The target is a LytTR family transcriptional regulator from Lacihabitans.

Target sequence: MALKNLHIIRNIELDPEDILMFESDVNYSLIWLQNGRKLTVAKTLKQISEIVKDAPFVRVNRQVMLNAFHVKCLGDNTNKQTVELNNGVKITFSRRRAADAQNYIQKYLIN

Starting minibinder sequence: MDYEEFLDILTKEINEAIKEDLEKIKDKSLQFYGEIDEDNPDLSFKEYIEKNLKFLKHVFKNDPEYFEKLKKIFLDIAKEYA

This is the structural model for those sequences.
């Protein structure tokens, strides 16, 4: 089933495929888009996670929830767990989340 | 008071100003969208104004001189609905 557009910002529909990640910014969040734009919203990552629960976003640390569709690769350093997105950005998993987040992401790395 | 209409007008006018001023803005990726606090429906219009002004200030926290221009536009719009 195709993913539905997301209503994170009033009067704007966002295609989940266009979103690379969400980044926490105090009481606000940044939406990183594929086209290089960043949108700020007055929602926490927790609030956003409820809106996007049917899309393949995964929390990887306290500050980042990323789109598994846009992962280029997982790092191979067993003592330092990283993930690289298709735009070249590298993010480090929190130790608490690393195992579950890696397992989630690996489902989307088949190609 | 129609808070949806206020926020629609606010969002449109602020973002039109941003678009016209792109050369002057330190971060050209920024846009502003007014927010309704759906979790607290008892907020007065004044409280909604104050929340959205704080949000606008946060969006432009790294460009406070440009925020002051947008603040003037924001307050002019709010007077029409206060």
């Amino acid at each position: 089933m195709a993913l539905k557009n997301l209503h994170i910002i009033r009067n704007i529909e966002l295609d989940p495929e266009d979103i690379l990640m969400f980044e926490s910014d105090v009481n606000y969040s940044l939406i990183w888009l594929q086209n290089g734009r960043k949108l700020t919203v007055a929602k926490t990552l927790k609030q956003i996670s409820e809106i996007v629960k049917d899309a393949p976003f995964v929390r990887v640390n306290r500050q980042v929830m990323l789109n598994a569709f846009h992962v280029k690769c997982l790092g191979d350093n067993t003592n330092k767990q990283t993930v690289e997105l298709n735009n070249g950005v590298k993010i480090t998993f929190s130790r608490r989340r690393a195992a579950d987040a890696q397992n989630y992401i690996q489902k989307y790395l088949i190609n | 008071m129609d808070y949806e209409e206020f926020l629609d007008i606010l969002t449109k006018e602020i973002n039109e100003a941003i678009k016209e001023d792109l050369e002057k803005i330190k971060d050209k990726s920024l846009q502003f969208y007014g927010e309704i606090d759906e979790d607290n429906p008892d907020l007065s219009f004044k409280e909604y104004i104050e929340k959205n002004l704080k949000f606008l200030k946060h969006v432009f926290k790294n460009d406070p001189e440009y925020f002051e221009k947008l603040k003037k536009i924001f307050l002019d719009i709010a007077k029409e609905y206060a």

All structures and binding outcomes described here are computed predictions, not measurements.

## Mutant 1

In the starting design, the first parent, binder Gln31 rests on target Arg37 and Leu39, Glu35 forms a salt bridge with target Lys43, and Lys54 grazes target Tyr28. What follows from changing Gln31 to Ile, Glu35 to Gln and Lys54 to Pro?

Predicted binding is weaker, and no reliable bound arrangement emerges. Proline may disrupt the binder's second helix, though its effect is not isolated.

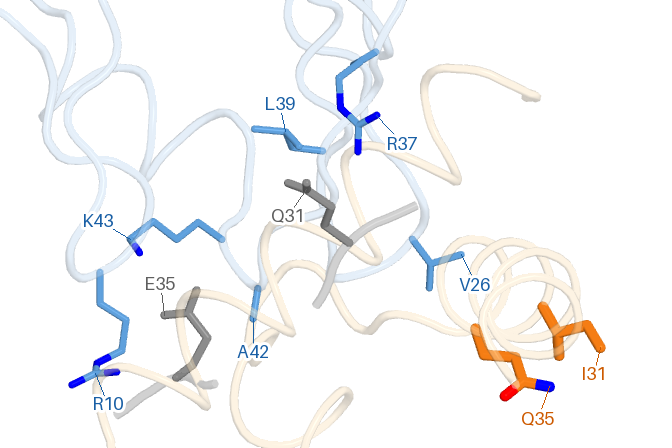
Gln31 to Ile and Glu35 to Gln are overlaid on the parent's pose, with old side chains gray, new ones orange, and target residues, including Arg37, Leu39 and Lys43, blue. Throughout, dashed lines are the polar contacts of just the one model drawn; the discussion ignores those that don't recur across predictions.

## Mutant 2

Binder Glu4 and Asp8 form salt bridges with target Arg10, Glu35 with target Lys43, and Lys61 with target Asp25. Asp8 also hydrogen-bonds to target Asn11. How does the design fare with Glu4 to Asn, Asp8 to Trp, Glu35 to Leu and Lys61 to Pro?

Predicted affinity decreases, and the binder's placement becomes uncertain. None of the replacements is charged, so lost charge pairing is a likely cause.

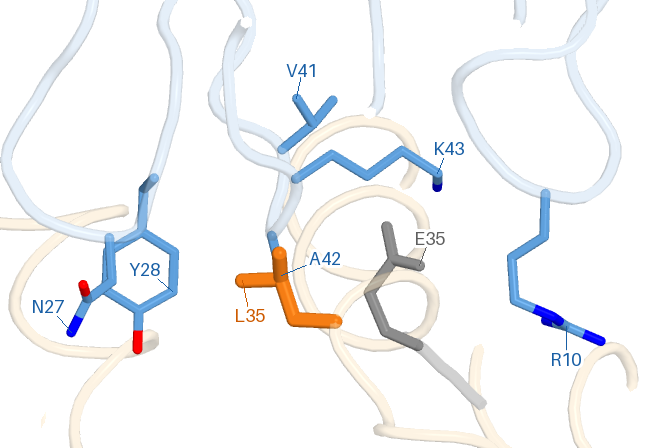
Glu35 to Leu is laid onto the parent's pose near target Val41, Ala42 and Lys43.

## Mutant 3

Binder Leu7 lies against target Arg10 and Ser29 against target Arg37, while His58 hydrogen-bonds to target Asp25 and touches target Tyr28. Asp2 has no lasting contact. What is the effect of Asp2 to Lys, Leu7 to Lys, Ser29 to Thr and His58 to Asp?

The mutant has weaker predicted binding and no dependable pose. Repulsion could contribute, since binder Lys7 would face the target's positive Arg10, and binder Asp58 its negative Asp25.

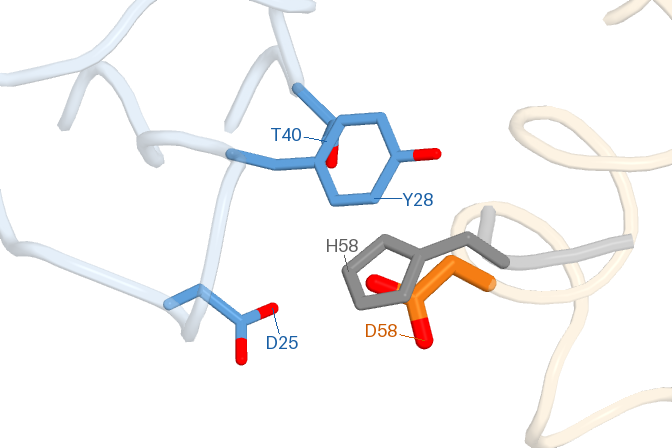
His58 to Asp is superimposed on the parent's pose beside target Asp25, Tyr28 and Thr40.

## Mutant 4

Binder Asp8 engages target Arg10 and Asn11, Gln31 touches target Arg37 and Leu39, and Lys61 pairs with target Asp25. What happens with Asp8 to Ser, Gln31 to Arg and Lys61 to Thr?

Predicted affinity decreases, leaving the new contacts unclear. The changes remove charged partners and put an arginine near target Arg37, either of which may be unfavorable.

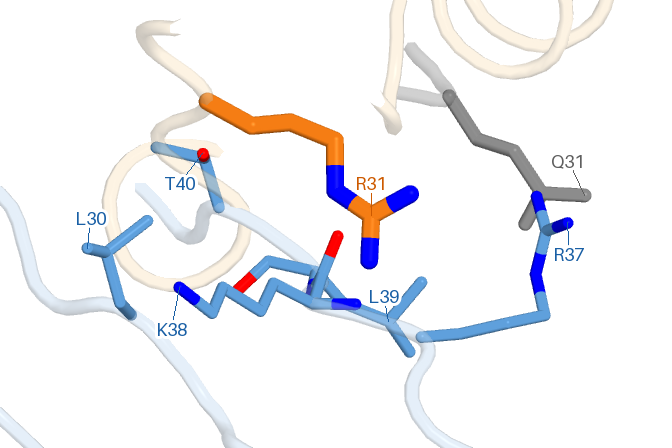
Gln31 to Arg is overlaid on the parent's pose near target Arg37, Lys38 and Leu39.

## Mutant 5

Binder Phe55 nestles against target Tyr28, Thr40, Val41 and Ala42, and Glu35 pairs with target Lys43. Binder Leu30 and Asp39 only brush target Arg37 and Gln47, respectively. What comes of Leu30 to Val, Glu35 to Gln, Asp39 to Leu and Phe55 to His?

Binding is predicted to be weaker, with no settled placement. Histidine is smaller and more polar than phenylalanine and may suit that largely nonpolar patch less well, but the other changes could also matter.

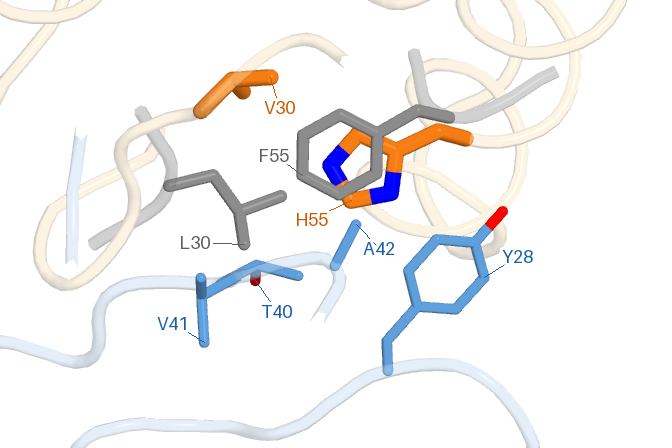
Phe55 to His and Leu30 to Val appear with target Tyr28, Thr40, Val41 and Ala42.

## Mutant 6

Tyr33, in a binder loop, lies against target Ile9 and Ile12. What does Tyr33 to Asn do on its own?

It decreases predicted affinity, and the binder can no longer be placed reliably. The isoleucines offer a hydrophobic surface that a short, polar asparagine probably cannot cover as an aromatic ring does.

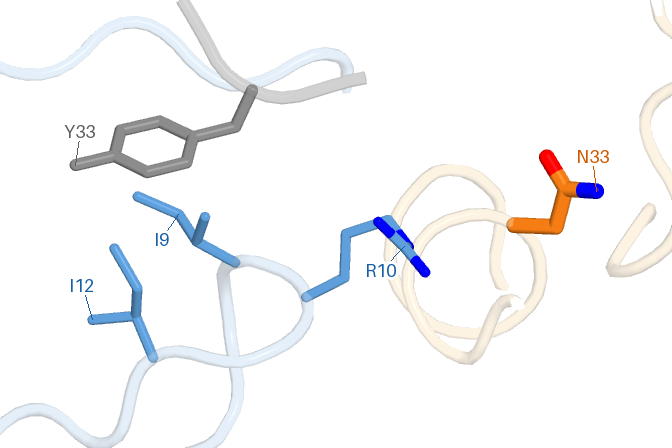
Tyr33 to Asn is laid onto the parent's pose beside target Ile9, Arg10 and Ile12.

## Mutant 7

From the binder's second helix, Phe55 reaches target Tyr28, Thr40, Val41 and Ala42. How does Phe55 to Leu alone compare with the parent?

Predicted binding is weaker and the pose uncertain, so the starting design remains the parent. Leucine is still hydrophobic, but with these neighbors it may leave part of the ring's space unfilled.

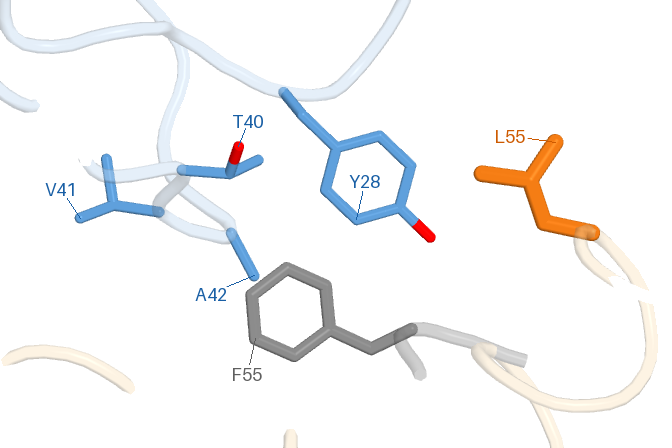
Phe55 to Leu is superimposed on the parent's pose with target Tyr28, Thr40, Val41 and Ala42.

## Mutant 8

Binder Gln31 touches target Arg37 and Leu39, Glu35 pairs with target Lys43, and Phe55 covers target Tyr28 and Thr40 through Ala42. Asp63 has no regular partner. What results from Gln31 to Ile, Glu35 to Gln, Phe55 to Leu and Asp63 to Tyr?

Predicted affinity increases, and this mutant becomes the parent. Ile31 rests on target Leu39, Leu55 keeps target Tyr28 and Thr40, and Tyr63 makes no lasting contact. Gln35 hydrogen-bonds to the backbone of target Thr40 and Ala42 and touches Val41 between them. Elsewhere, binder Glu38 takes over the salt bridge to target Lys43, while binder Lys28 meets target Gly36 and forms a backbone hydrogen bond with target Lys38.

Glutamine may be using room freed by the smaller leucine. That would explain why changes found in weaker mutants are favored together, although none can be credited alone.

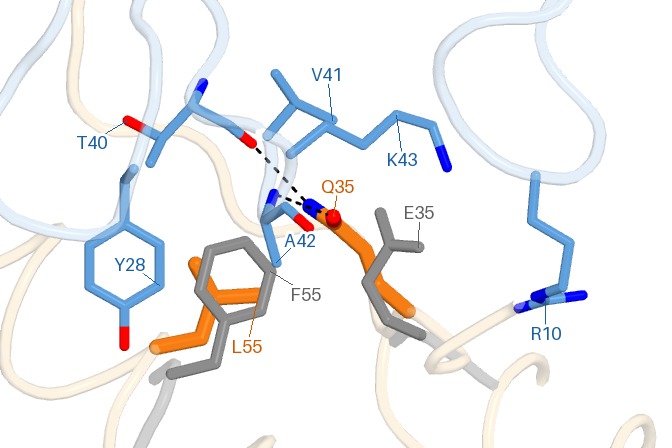
Glu35 to Gln and Phe55 to Leu appear with target residues including Tyr28, Thr40, Val41 and Ala42.

## Mutant 9

Thr11, in the binder's first helix, has no persistent contact with the target. What does Thr11 to Asp do to the new parent?

Predicted binding is much weaker, and no trustworthy pose remains. The parent's contacts do not explain the loss.

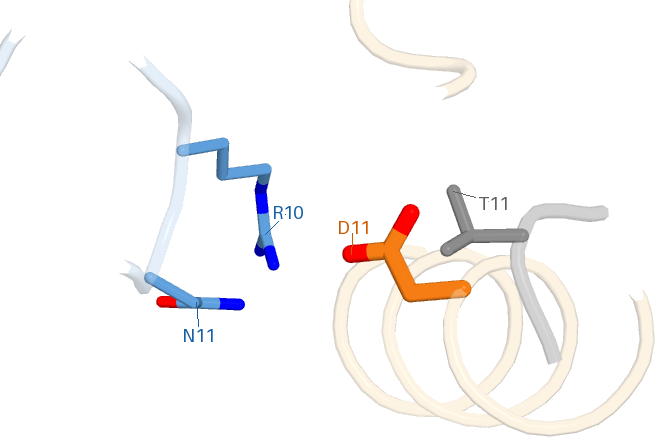
Thr11 to Asp is shown with target Arg10 and Asn11.

## Mutant 10

Binder Lys28, in a loop, touches target Gly36 and Arg37, and its backbone hydrogen-bonds to that of target Lys38. What follows from Lys28 to Pro?

Predicted affinity decreases sharply, with the binder's position left unresolved. In this parent, the loop may not accommodate proline's restricted geometry or the loss of the long side chain.

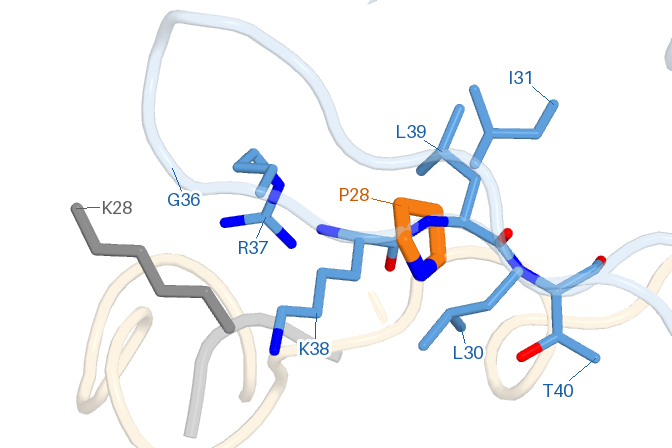
Lys28 to Pro is overlaid on the parent's pose near target Gly36, Arg37 and Lys38.

## Mutant 11

Binder Leu7 touches target Arg10, Tyr33 covers target Ile9 and Ile12, and Asp39 hydrogen-bonds to target Gln47. His58 hydrogen-bonds to target Asp25 and leans on target Val26 and Tyr28. What happens with Leu7 to Arg, Tyr33 to Phe, Asp39 to Ser and His58 to Asp?

Far weaker binding is predicted, without a clear pose. As in mutant 3, like charges would face target Arg10 and Asp25, a plausible but unisolated cause.

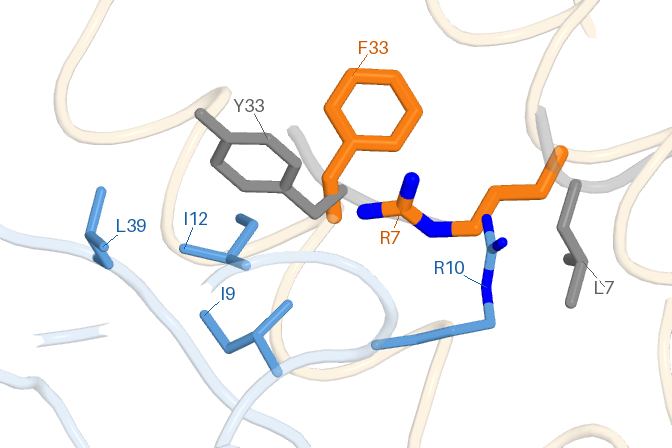
Tyr33 to Phe and Leu7 to Arg are laid onto the parent's pose with target Ile9, Arg10, Ile12 and Leu39.

## Mutant 12

Binder Glu4 and Ile36 both touch target Arg10, with Glu4 also forming a salt bridge, while binder Lys28 runs along target Gly36 through Lys38. How do Glu4 to Asp, Lys28 to Asn and Ile36 to Trp fare?

There is a large decrease in predicted affinity, and the contacts cannot be assigned. The shorter aspartate may reach the arginine poorly, or the bulky tryptophan may crowd it.

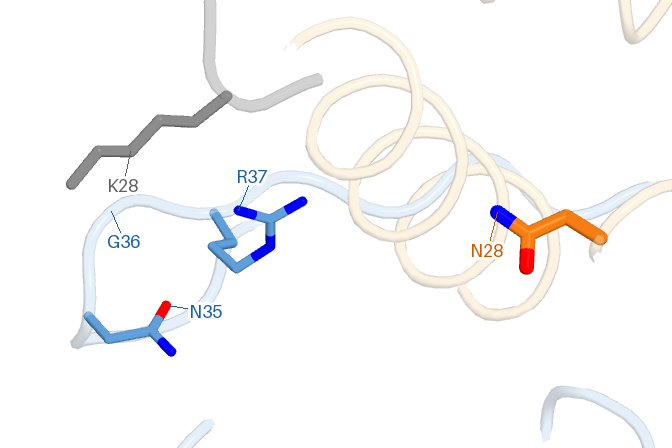
Lys28 to Asn is superimposed on the parent's pose beside target Asn35, Gly36 and Arg37.

## Mutant 13

Binder Asp8 engages target Arg10 and Asn11, and Gly34 skims the same arginine. Glu38 pairs with target Lys43, and His58 meets target Asp25, Val26 and Tyr28. What is the result of Asp8 to Ala, Gly34 to Glu, Glu38 to Met and His58 to Leu?

Predicted binding is much weaker, with no convincing placement. Nonpolar replacements cannot keep the side-chain salt bridges and hydrogen bonds, which probably matters, and losing glycine may also strain the loop.

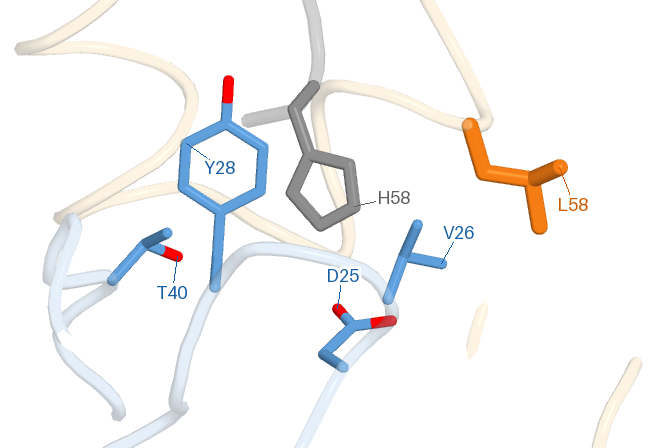
His58 to Leu is overlaid on the parent's pose with target Asp25, Val26, Tyr28 and Thr40.

## Mutant 14

Binder Ile31 sits on target Leu39, Tyr33 on target Ile9 and Ile12, and Leu55 on target Tyr28 and Thr40. What comes of Ile31 to Phe, Tyr33 to Trp and Leu55 to Ile?

Predicted affinity decreases greatly, and the complex is poorly defined. All the replacements are hydrophobic, which suggests that size or branching matters in at least one of these positions.

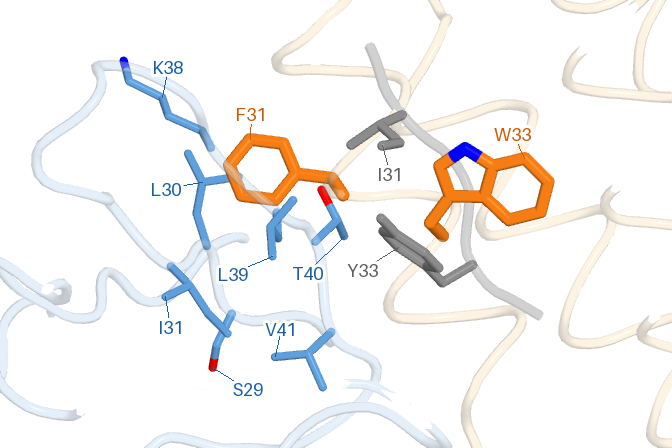
Ile31 to Phe and Tyr33 to Trp are laid onto the parent's pose near target Lys38, Leu39, Thr40 and Val41.

## Mutant 15

Tyr3, early in the binder's first helix, makes no sustained target contact. What does Tyr3 to Leu do?

Predicted binding is stronger, and the change is carried into the next parent. Leu3 has no steady partner on the target either, so contacts do not explain the gain. Leucine's preference for helices might help the binder's own fold.

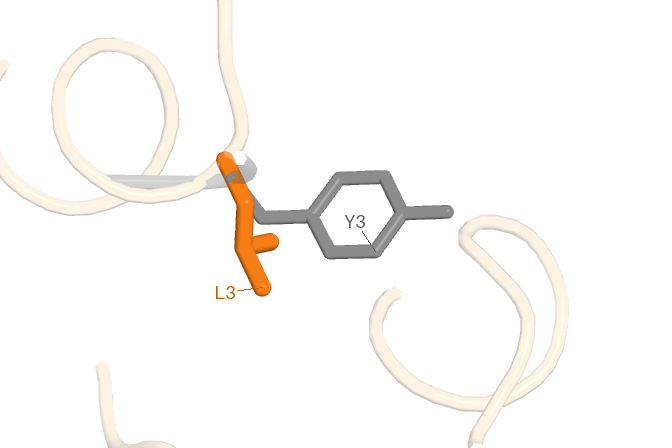
Tyr3 to Leu is shown with no target residue close enough to be drawn.

## Mutant 16

Binder Asp8 engages target Arg10 and Asn11, Asp39 hydrogen-bonds to target Gln47, Leu55 touches target Tyr28, and Val59 touches target Thr40. What follows from Asp8 to Asn, Asp39 to Asn, Leu55 to Phe and Val59 to Leu?

Predicted affinity decreases steeply, and no reliable pose is found. Asn8 lacks the charge for a salt bridge, and the restored phenylalanine might compete with binder Gln35 for space. Either could contribute.

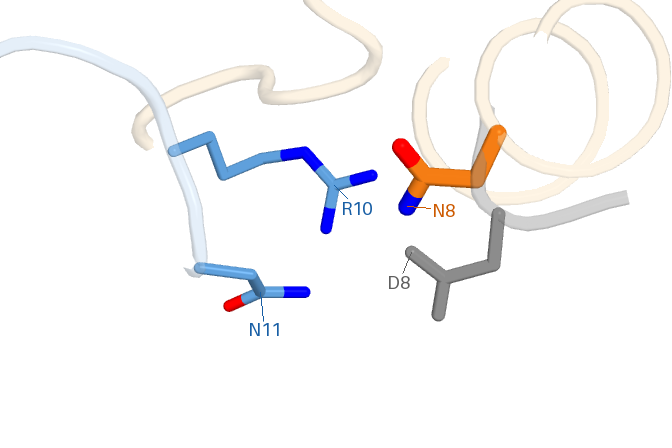
Asp8 to Asn is superimposed on the parent's pose beside target Arg10 and Asn11.

## Mutant 17

Binder Thr11 still has no regular target contact. How does Thr11 to Asp fare now that the parent carries Leu3?

Predicted affinity is about the same, and the change is not kept. Asp11 forms a salt bridge with target Arg10, which also gains a hydrogen bond from the backbone of binder Gly34 but loses contact with binder Ile36. Binder Ile31 gains contact with target Arg37 and Leu39.

These shifts may roughly cancel. The contrast with mutant 9 suggests that even a residue outside the interface can alter which changes are tolerated.

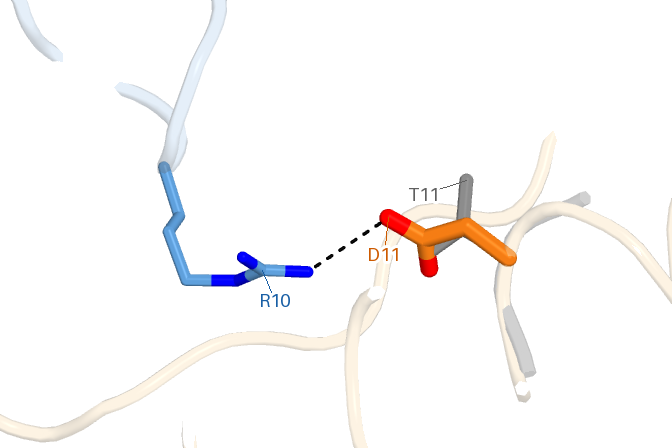
Thr11 to Asp appears with target Arg10.

## Mutant 18

Binder Lys28 touches target Gly36 and shares a backbone hydrogen bond with target Lys38. Glu13 and Ala78, in the binder's first and third helices, have no lasting target contacts. What happens with Glu13 to Lys, Lys28 to Pro and Ala78 to Val?

Stronger binding is predicted, making this the parent. Pro28 keeps the backbone bond, presumably through its carbonyl, since proline has no amide hydrogen. Binder His58 now also presses against target Asp25, while Lys13 and Val78 find no steady target partners.

Proline may stiffen the loop usefully here. Given mutant 10, however, its effect seems to depend on Leu3 or the accompanying changes, and the gain cannot be assigned to it.

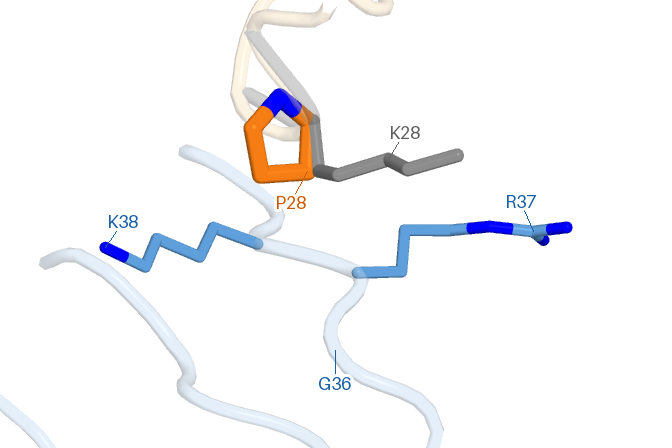
Lys28 to Pro is shown with target Gly36, Arg37 and Lys38.

## Mutant 19

Binder Leu7 lies on target Arg10, Asp8 engages target Arg10 and Asn11, and Ile31 rests on target Leu39. What is the effect of Leu7 to Lys, Asp8 to Lys and Ile31 to Gln?

Predicted binding is far weaker and the placement doubtful, so the parent stays. Both lysines probably repel target Arg10, and glutamine offers target Leu39 a less hydrophobic partner.

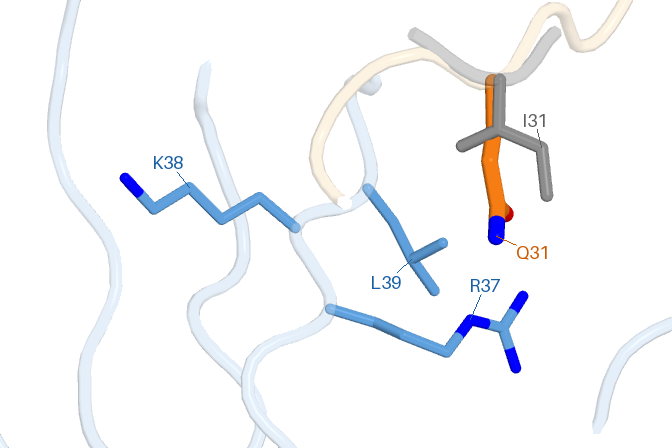
Ile31 to Gln appears with target Arg37, Lys38 and Leu39.

## What the predictions favor

The best design is mutant 18, with much stronger predicted binding than the start. It carries Tyr3 to Leu, Glu13 to Lys, Lys28 to Pro, Gln31 to Ile, Glu35 to Gln, Phe55 to Leu, Asp63 to Tyr and Ala78 to Val.

Final sequence: MDLEEFLDILTKKINEAIKEDLEKIKDPSLIFYGQIDEDNPDLSFKEYIEKNLKLLKHVFKNYPEYFEKLKKIFLDIVKEYA

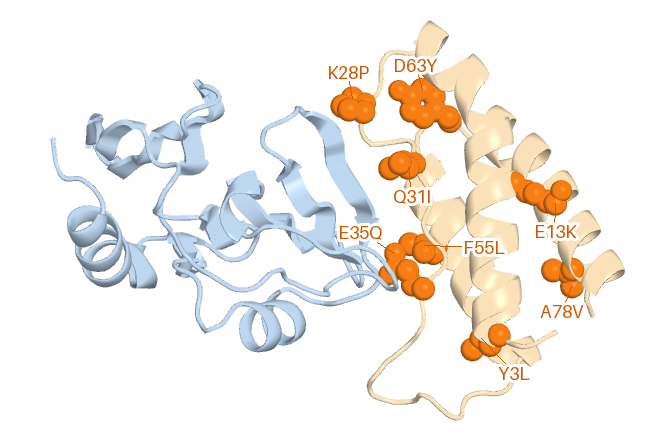
The whole final complex shows the target in pale blue and the binder in pale orange, with side chains that differ from the start as orange spheres.

On the binder's first helix, the predictions favor acidic residues at positions 4 and 8 and a leucine at 7, all meeting target Arg10. On the second helix, they favor moderately sized hydrophobic residues, Leu55 and Val59, over the patch formed by target Tyr28 and Thr40. Binder His58 and Lys61 supply a hydrogen bond and a positive charge for target Asp25.

In the loop between these helices, the favored binder has Ile31 and an aromatic Tyr33 on the hydrophobic surface of target Ile9, Ile12 and Leu39, with Ile36 against target Arg10. The backbone at binder position 28 and the neutral amide of Gln35 hydrogen-bond to the target's backbone, while binder Glu38 and Asp39 meet target Lys43 and Gln47. Ile31, Gln35 and Leu55 are best treated as a set.

The predictions disfavor asparagine at binder position 33. On the less direct evidence of combined changes, they also disfavor positive charges near target Arg10, negative charges near target Asp25, removal of binder Asp8's charge, bulkier rings at positions 31 and 33, and proline within the second helix. Changes at binder positions 11, 28 and 55 fare differently in different sequences, so each needs to be judged in the design that will carry it.